Interviewer: The target is a MerR family transcriptional regulator from Mesorhizobium sp., and the binder is a 74-residue minibinder.

Target: MDREFTLAEVTSITGAKRRTVQLWAEAGAIQADAATERAGTGVYRRFSRSEALVACMLASLSYLKMSIGELVQRGADLRKWIETADRTEIDDCISGKREMIVFFWRCEEYPEHPMLVFINRPGDPLDSSINFFGTQVIRAASEPQALLVCIPLGSRLRALA

Starting design: DEWIKEAMDLLVKNTNMTKEQADKIAEDLIKLDFDPEKDKKLDEKLKKILEKNGSPKKDQKFQIHVIIALKLAQ

The predicted pose of the binder on its target:
């Protein structure tokens, strides 16, 4: 059921530069299947659908000029969430029935909760997701050194079908 | 209440809260009529509900903020 992705496909899906995606793979921000780590000419690294989903998030984060170490950590956080996530909900986000928004923050009050993945309920309009984002921004603004990042994964996920 | 269902779903999916804990917390939230902008002791009231239903202290502040955020989004 799940297709695998080449590095070139991840580059196309994310819109990131090929060298950037190569850096992500070399640093471990996205993780190729172990069987394909030794790819040669005409044989490409393969990435699972979960890793391609992580790459979609990293593409948005790269606009913030985050360090590669930060990208590795954010990738690990999302990968961990995916491990226990309801596969049907992820499939719905890929097919376009639902939307996936990733929130993460740097806040001393939530040291063990750096990330929240939000998937709107079936049939709910995207407006409820935007209202939720607005309330998270308000809460983050009450923390003078807090950082809140909101990443709607949107249409990039459709390419993972 | 739909906002309570959404808040509990988020907490189960994004923290160690179990479905059983979420159901009990939801029952208590239905009874609590609060206004986040006016209730000065809201954090304490929500903390008591979470503690009563087995939430670890380390998770409570985050769980309170998610609950308040979903209420404000209504």
């Amino acid at each position: 059921m799940d297709r695998e992705f080449t590095l070139a496909e991840v580059t196309s899906i994310t819109g990131a530069k090929r060298r950037t995606v190569q850096l992500w793979a070399e640093a471990g921000a996205i993780q190729a299947d172990a069987a394909t780590e030794r790819a040669g000419t005409g044989v490409y690294r393969r990435f699972s659908r979960s890793e391609a989903l992580v790459a979609c998030m990293l593409a948005s984060l790269s606009y913030l000029k985050m360090s590669i170490g930060e990208l590795v950590q954010r990738g690990a956080d999302l990968r961990k969430w995916i491990e226990t996530a309801d596969r049907t909900e992820i499939d719905d986000c890929i097919s376009g029935k639902r939307e996936m928004i990733v929130f993460f923050w740097r806040c001393e009050e939530y040291p063990e909760h750096p990330m929240l993945v939000f998937i709107n309920r079936p049939g709910d309009p995207l407006d409820s997701s935007i209202n939720f984002f607005g309330t998270q921004v308000i809460r983050a603004a009450s923390e003078p050194q807090a950082l809140l990042v909101c990443i709607p994964l949107g249409s990039r996920l459709r390419a993972l079908a | 209440d739909e906002w309570i269902k959404e808040a509990m779903d988020l907490l189960v999916k994004n923290t160690n809260m179990t479905k059983e804990q979420a159901d009990k917390i939801a029952e208590d939230l239905i009874k609590l009529d609060f206004d986040p902008e006016k209730d000065k002791k809201l954090d304490e009231k929500l903390k008591k509900i979470l503690e009563k239903n087995g939430s670890p202290k380390k998770d409570q502040k985050f769980q309170i903020h998610v609950i308040i955020a979903l209420k404000l989004a209504q």

How does the binder sit?

Designer: Its first helix lies against the target's W81, L116 and F118, and its fourth against W105, Y110 and F132. Every residue I mention numbered above 74 is the target's. All structures and changes in binding here are predicted, not measured.

Interviewer: The first round combines K13R, I68M and A69D. Is binding tightened or loosened?

Designer: Loosened, the prediction says. K13 forms a salt bridge with target E89, I68 has no stable contact, and A69 grazes T135 and Q136. The variant has no reliable pose, so I can't single out a cause.

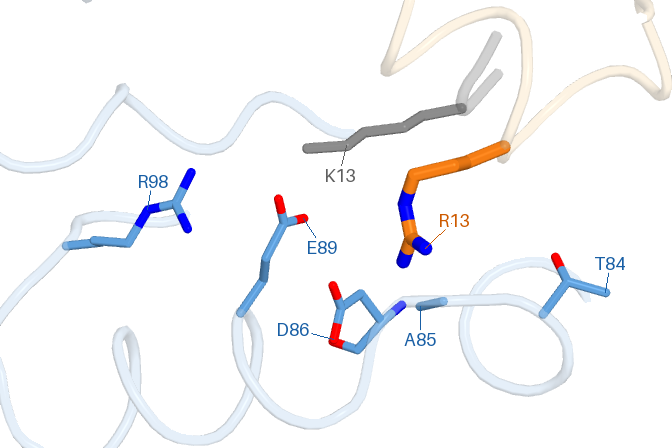
K13R on the reference pose near target E89 and R98, with the old side chain gray, the new orange and target residues blue. The close-ups each come from a single predicted structure, whose polar contacts are dashed; a bond that most other predictions lack is treated as absent in the text.

Interviewer: Does N14H with H65V outperform the reference, our best design so far?

Designer: No, it is predicted to underperform, with its placement uncertain. N14 hydrogen-bonds to target W81 and the V117 backbone, and H65 to Y110 and R139. Valine cannot make those side-chain bonds, though either substitution could be responsible.

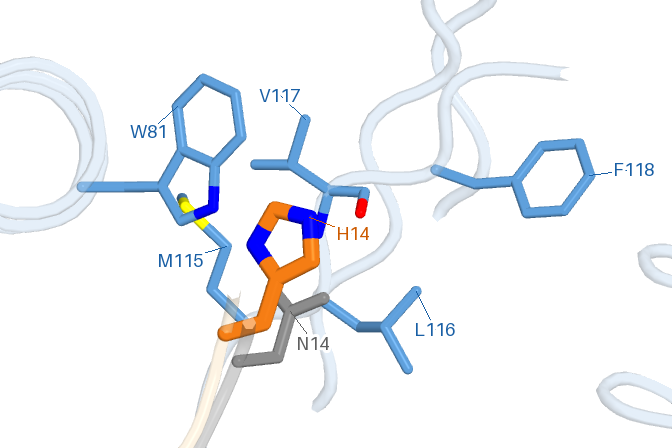
N14H on the reference pose, near target W81, L116 and V117.

Interviewer: Evaluate I64T with A73S.

Designer: It probably underperforms the reference. I64 has no lasting target contact, while A73 rests on target N131. Both replacements are more polar and less favorable in helices, which may explain the lack of a dependable pose.

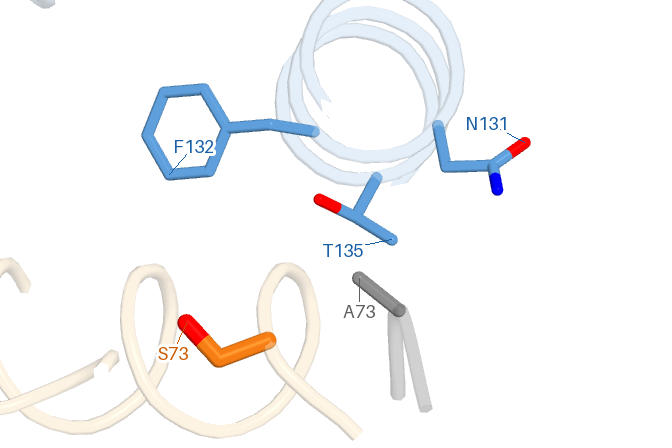
A73S on the reference pose, near target N131 and F132.

Interviewer: Can F62V be regarded as beneficial?

Designer: No, it is predicted to be detrimental. F62, in the fourth helix, packs against target W105, Y110 and H113. Valine is presumably too small to span those rings, and no convincing pose emerges.

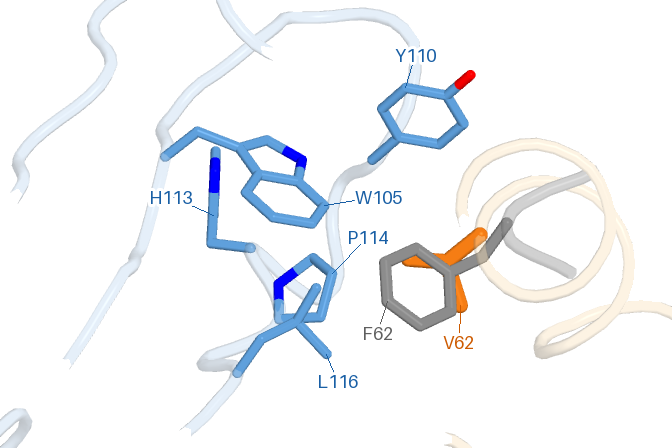
F62V beside target W105, Y110 and H113.

Interviewer: Does F62R improve binding, or is it a liability?

Designer: It's a predicted liability, again without a settled pose. Arginine has reach, but is charged and flexible. Together with valine, it suggests this site prefers a large nonpolar ring.

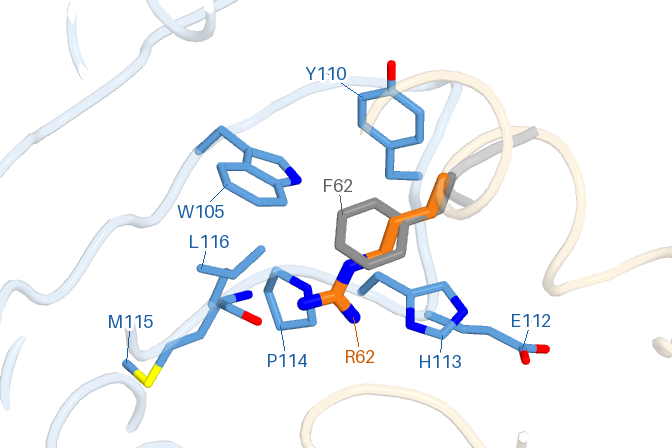
F62R on the reference pose, among target W105, Y110 and H113.

Interviewer: Do E2Y and I64D improve complementarity?

Designer: No, modelled binding worsens and the pose is uncertain. Tyrosine gives up E2's salt bridge with target R121, and aspartate puts a charge in place of a hydrophobic helix residue. Either could matter.

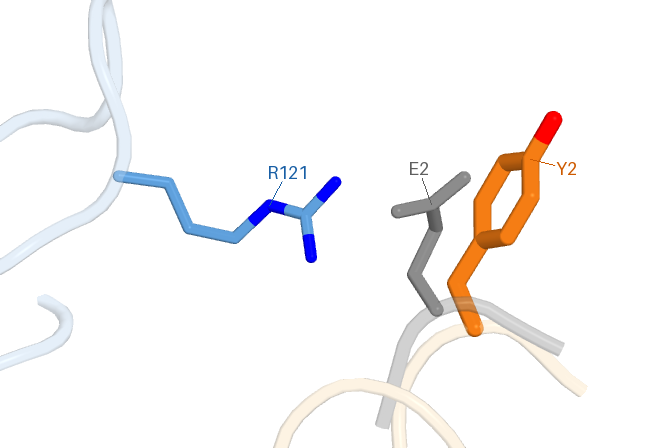
E2Y on the reference pose, near target R121.

Interviewer: With I64L, is binding tightened or loosened?

Designer: Tightened, by the look of the prediction, so it becomes the reference. Neither residue steadily touches the target, but the binder's K61 gains packing against Y110. Leucine suits helices better than isoleucine, so the benefit may be indirect.

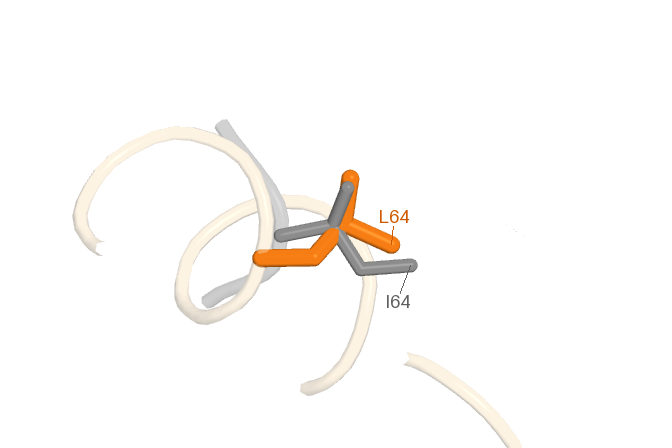
I64L, with no target residue near enough to draw.

Interviewer: Does K5E with A69F outperform this reference?

Designer: No, it is predicted to fall far short, with no trustworthy pose. K5 only brushes target R121, whereas A69 now fits against F132 and Q136. Phenylalanine may crowd that spot, though its effect isn't isolated.

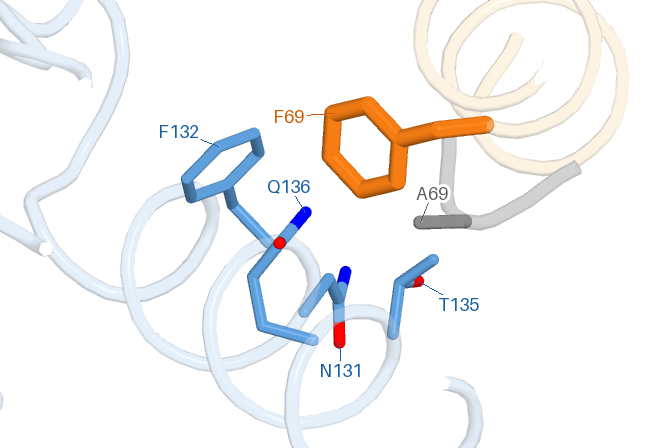
A69F beside target F132, T135 and Q136.

Interviewer: Evaluate N14R.

Designer: It probably underperforms the reference by a wide margin. N14's short amide bonds to target W81 and the V117 backbone while nestling against L116. Arginine likely cannot reproduce that geometry, and the binder's position becomes uncertain.

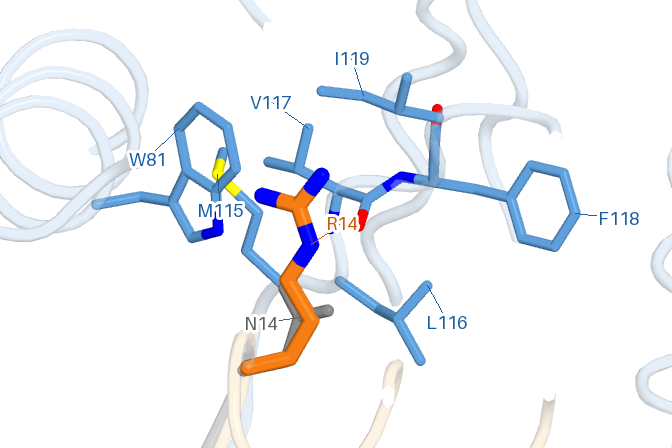
N14R on the reference pose, near target W81, L116 and V117.

Interviewer: Can L10E with L70T be regarded as beneficial?

Designer: No, it is computed to be highly detrimental. L10 covers target L116 and F118, and L70 meets F133. Charged or small polar groups plausibly suit those greasy surfaces poorly, and no clear pose remains.

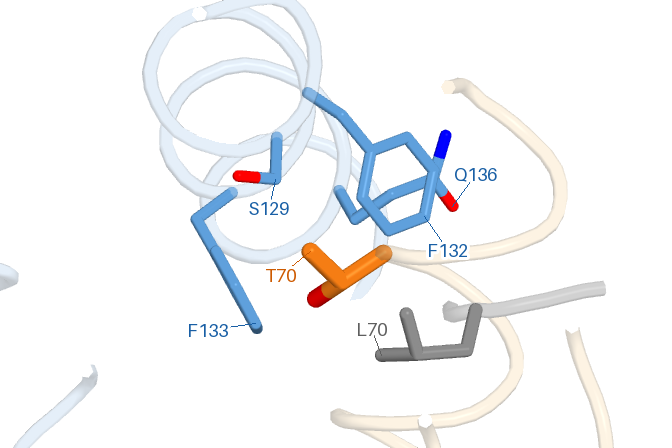
L70T on the reference pose, near target F132 and F133.

Interviewer: Is A73L an improvement or a liability?

Designer: A liability, as modelled. Leucine keeps alanine's contact with target F132 and adds N131, while the binder's E6 comes near D124, another negative charge. That repulsion might contribute, but the contacts don't settle it.

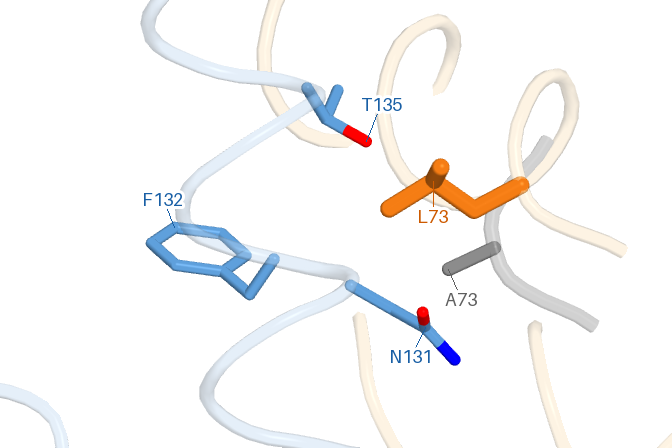
A73L beside target N131 and F132.

Interviewer: Do E6M, V66W and L70W improve complementarity?

Designer: No, predicted binding worsens sharply. E6 skims target F118 and R121, V66 skims L116, and L70 packs against F133. Two tryptophans a helical turn apart may overfill the interface, but no reliable pose is available to show it.

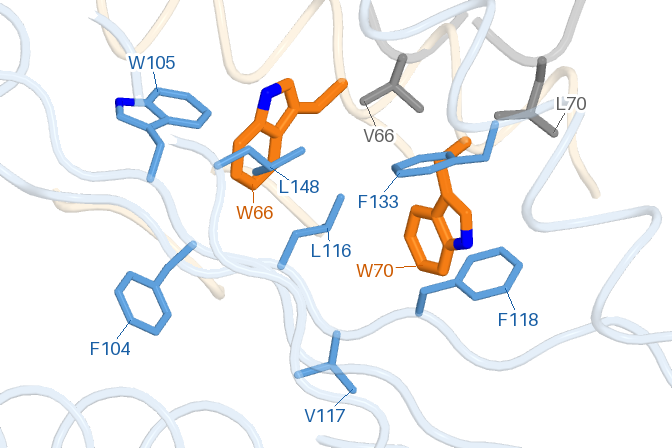
V66W and L70W among target W105, L116, F118 and F133.

Interviewer: With E6F and K13R, is binding tightened or loosened?

Designer: Tightened, in the prediction, and both carry forward. F6 packs against target F118 and R121, which glutamate only grazed. R13 retains the E89 salt bridge and backbone hydrogen bond to W81, without lysine's closeness to the positive R98. Either could help, and they aren't tested separately.

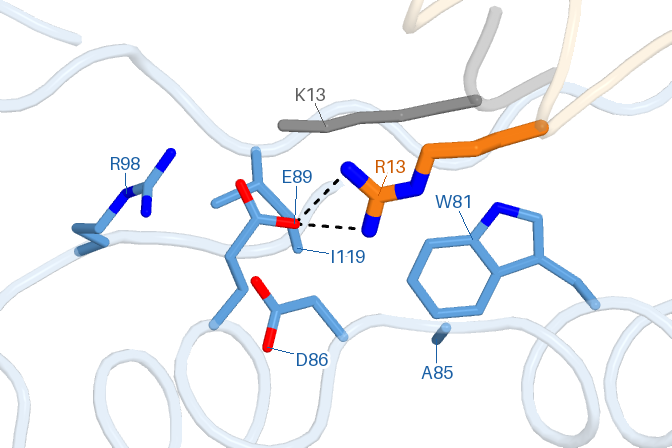
K13R beside target W81, E89 and R98.

Interviewer: Does D59E outperform that reference?

Designer: No, it is expected to do far worse, and lacks a firm pose. D59 already lies near the target's negative E112. A longer acid might aggravate the repulsion, but that is only an inference.

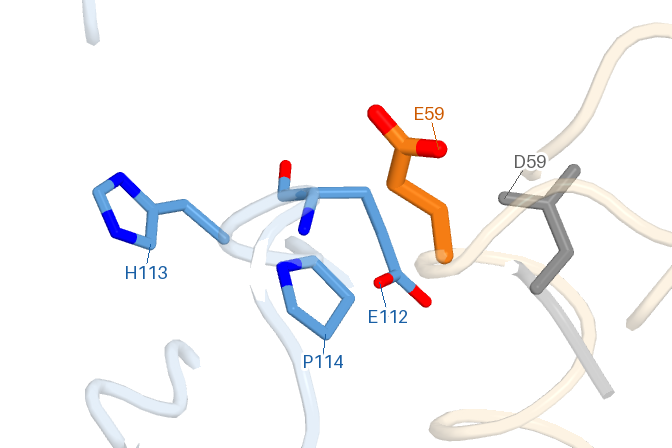
D59E on the reference pose, near target E112 and H113.

Interviewer: Evaluate F6E, L64I and H65I together.

Designer: They probably underperform the reference badly, leaving the placement unresolved. They undo two retained substitutions, removing F6's packing, and sacrifice H65's hydrogen bonds to target Y110 and the A140 backbone. I can't apportion the loss.

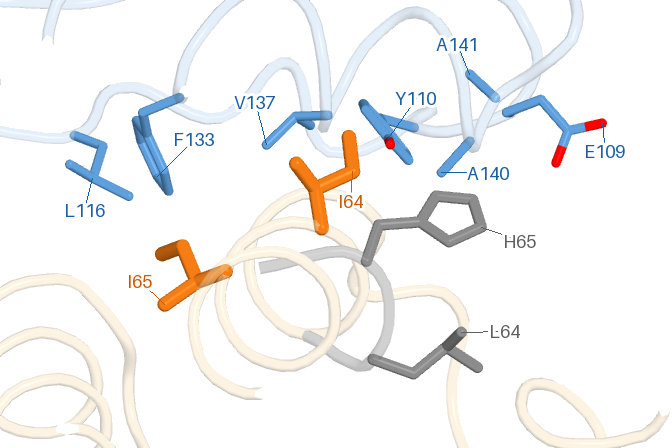
H65I and L64I on the reference pose, near target Y110, V137 and A140.

Interviewer: Can N14Y be regarded as beneficial?

Designer: No, it is predicted to be very detrimental, with no credible pose. Tyrosine can hydrogen-bond, but like arginine it probably reaches too far to replace asparagine between target W81 and V117.

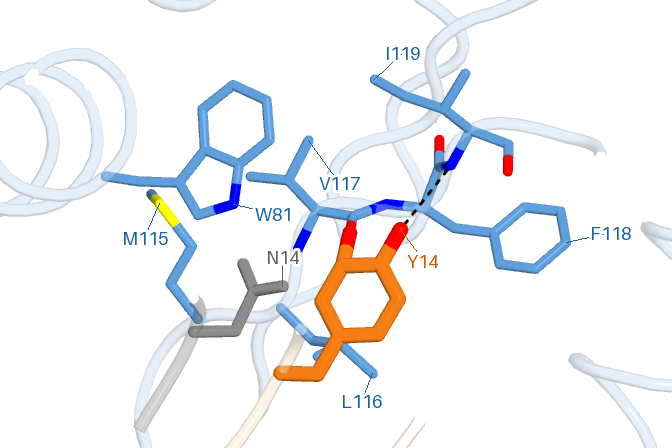
N14Y beside target W81, L116 and V117.

Interviewer: Are E2D, N14M and L72I an improvement or a liability?

Designer: A large predicted liability, and the pose is doubtful. E2 now only grazes target R121, and L72 leans on F132. Methionine forfeits N14's hydrogen bonding, which fits the earlier pattern without proving the cause.

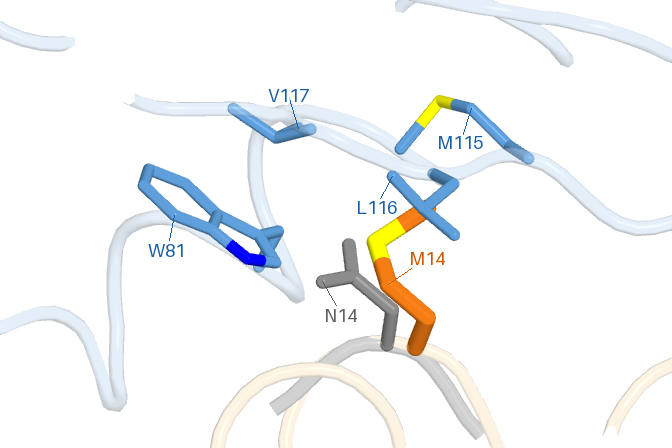
N14M on the reference pose, near target W81 and V117.

Interviewer: Does E2A improve complementarity?

Designer: No, computed binding worsens greatly. Both residues just brush target R121, and the binder's K58 gains packing against E112. Losing a negative charge near R121 might matter, but the contacts don't explain so large a drop.

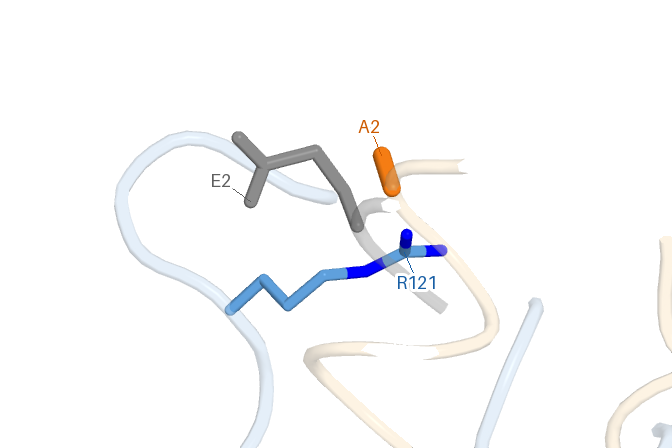
E2A near target R121.

Interviewer: With S55V, Q63H and A73L, is binding tightened or loosened?

Designer: Tightened, by the look of the model, and all three are kept. Loop position 55 and helix position 63 make no stable target contact before or after. L73 extends alanine's packing from target F132 to F133, and the binder's H65 gains V137. A73L alone lost on an earlier reference, so its value may depend on context.

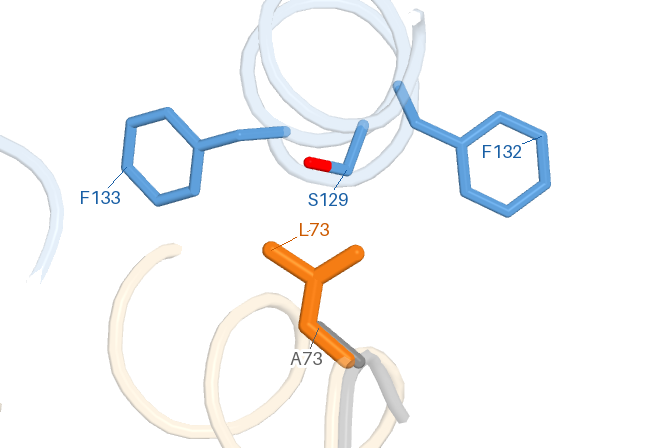
A73L beside target S129, F132 and F133.

Interviewer: Which design is best overall?

Designer: This one, carrying E6F, K13R, S55V, Q63H, I64L and A73L. It is predicted to bind far better than the start, with a confidently modelled interface.

Final design: DEWIKFAMDLLVRNTNMTKEQADKIAEDLIKLDFDPEKDKKLDEKLKKILEKNGVPKKDQKFHLHVIIALKLLQ

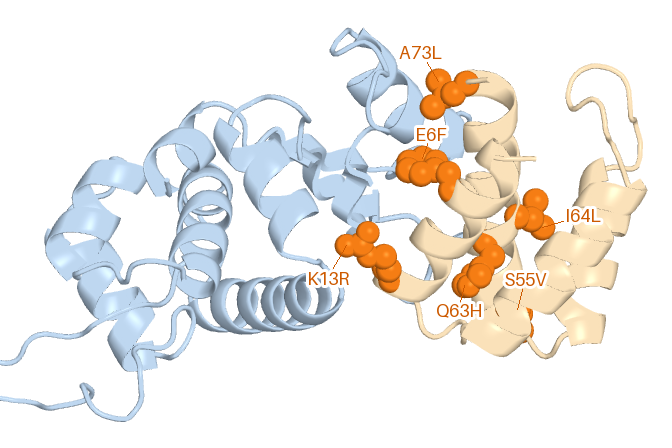
The final complex, with the target pale blue, the binder pale orange and side chains that differ from the start as orange spheres.

Interviewer: What does this target want from a binder?

Designer: The predictions favor hydrophobic coverage from two helices. In the first, binder F6 and L10 cover target F118, with L10 also on L116. In the fourth, F62 fits against W105 and Y110, while V66, a small A69, L70 and L73 gather around F133. Leucine is preferred to isoleucine at 64, despite making no steady contact.

They also favor well-placed polar groups: a compact asparagine at 14 for the target's V117 backbone, a positive residue at 13 for E89, and histidine at 65 for Y110.

The clearest things to avoid are longer side chains at 14, a small or charged residue at 62, lengthening D59 to glutamate and trimming E2 to alanine. Extra bulk at 66, 69 and 70, and polar residues at 10 and 70, also look unfavorable, though that evidence comes only from combined substitutions.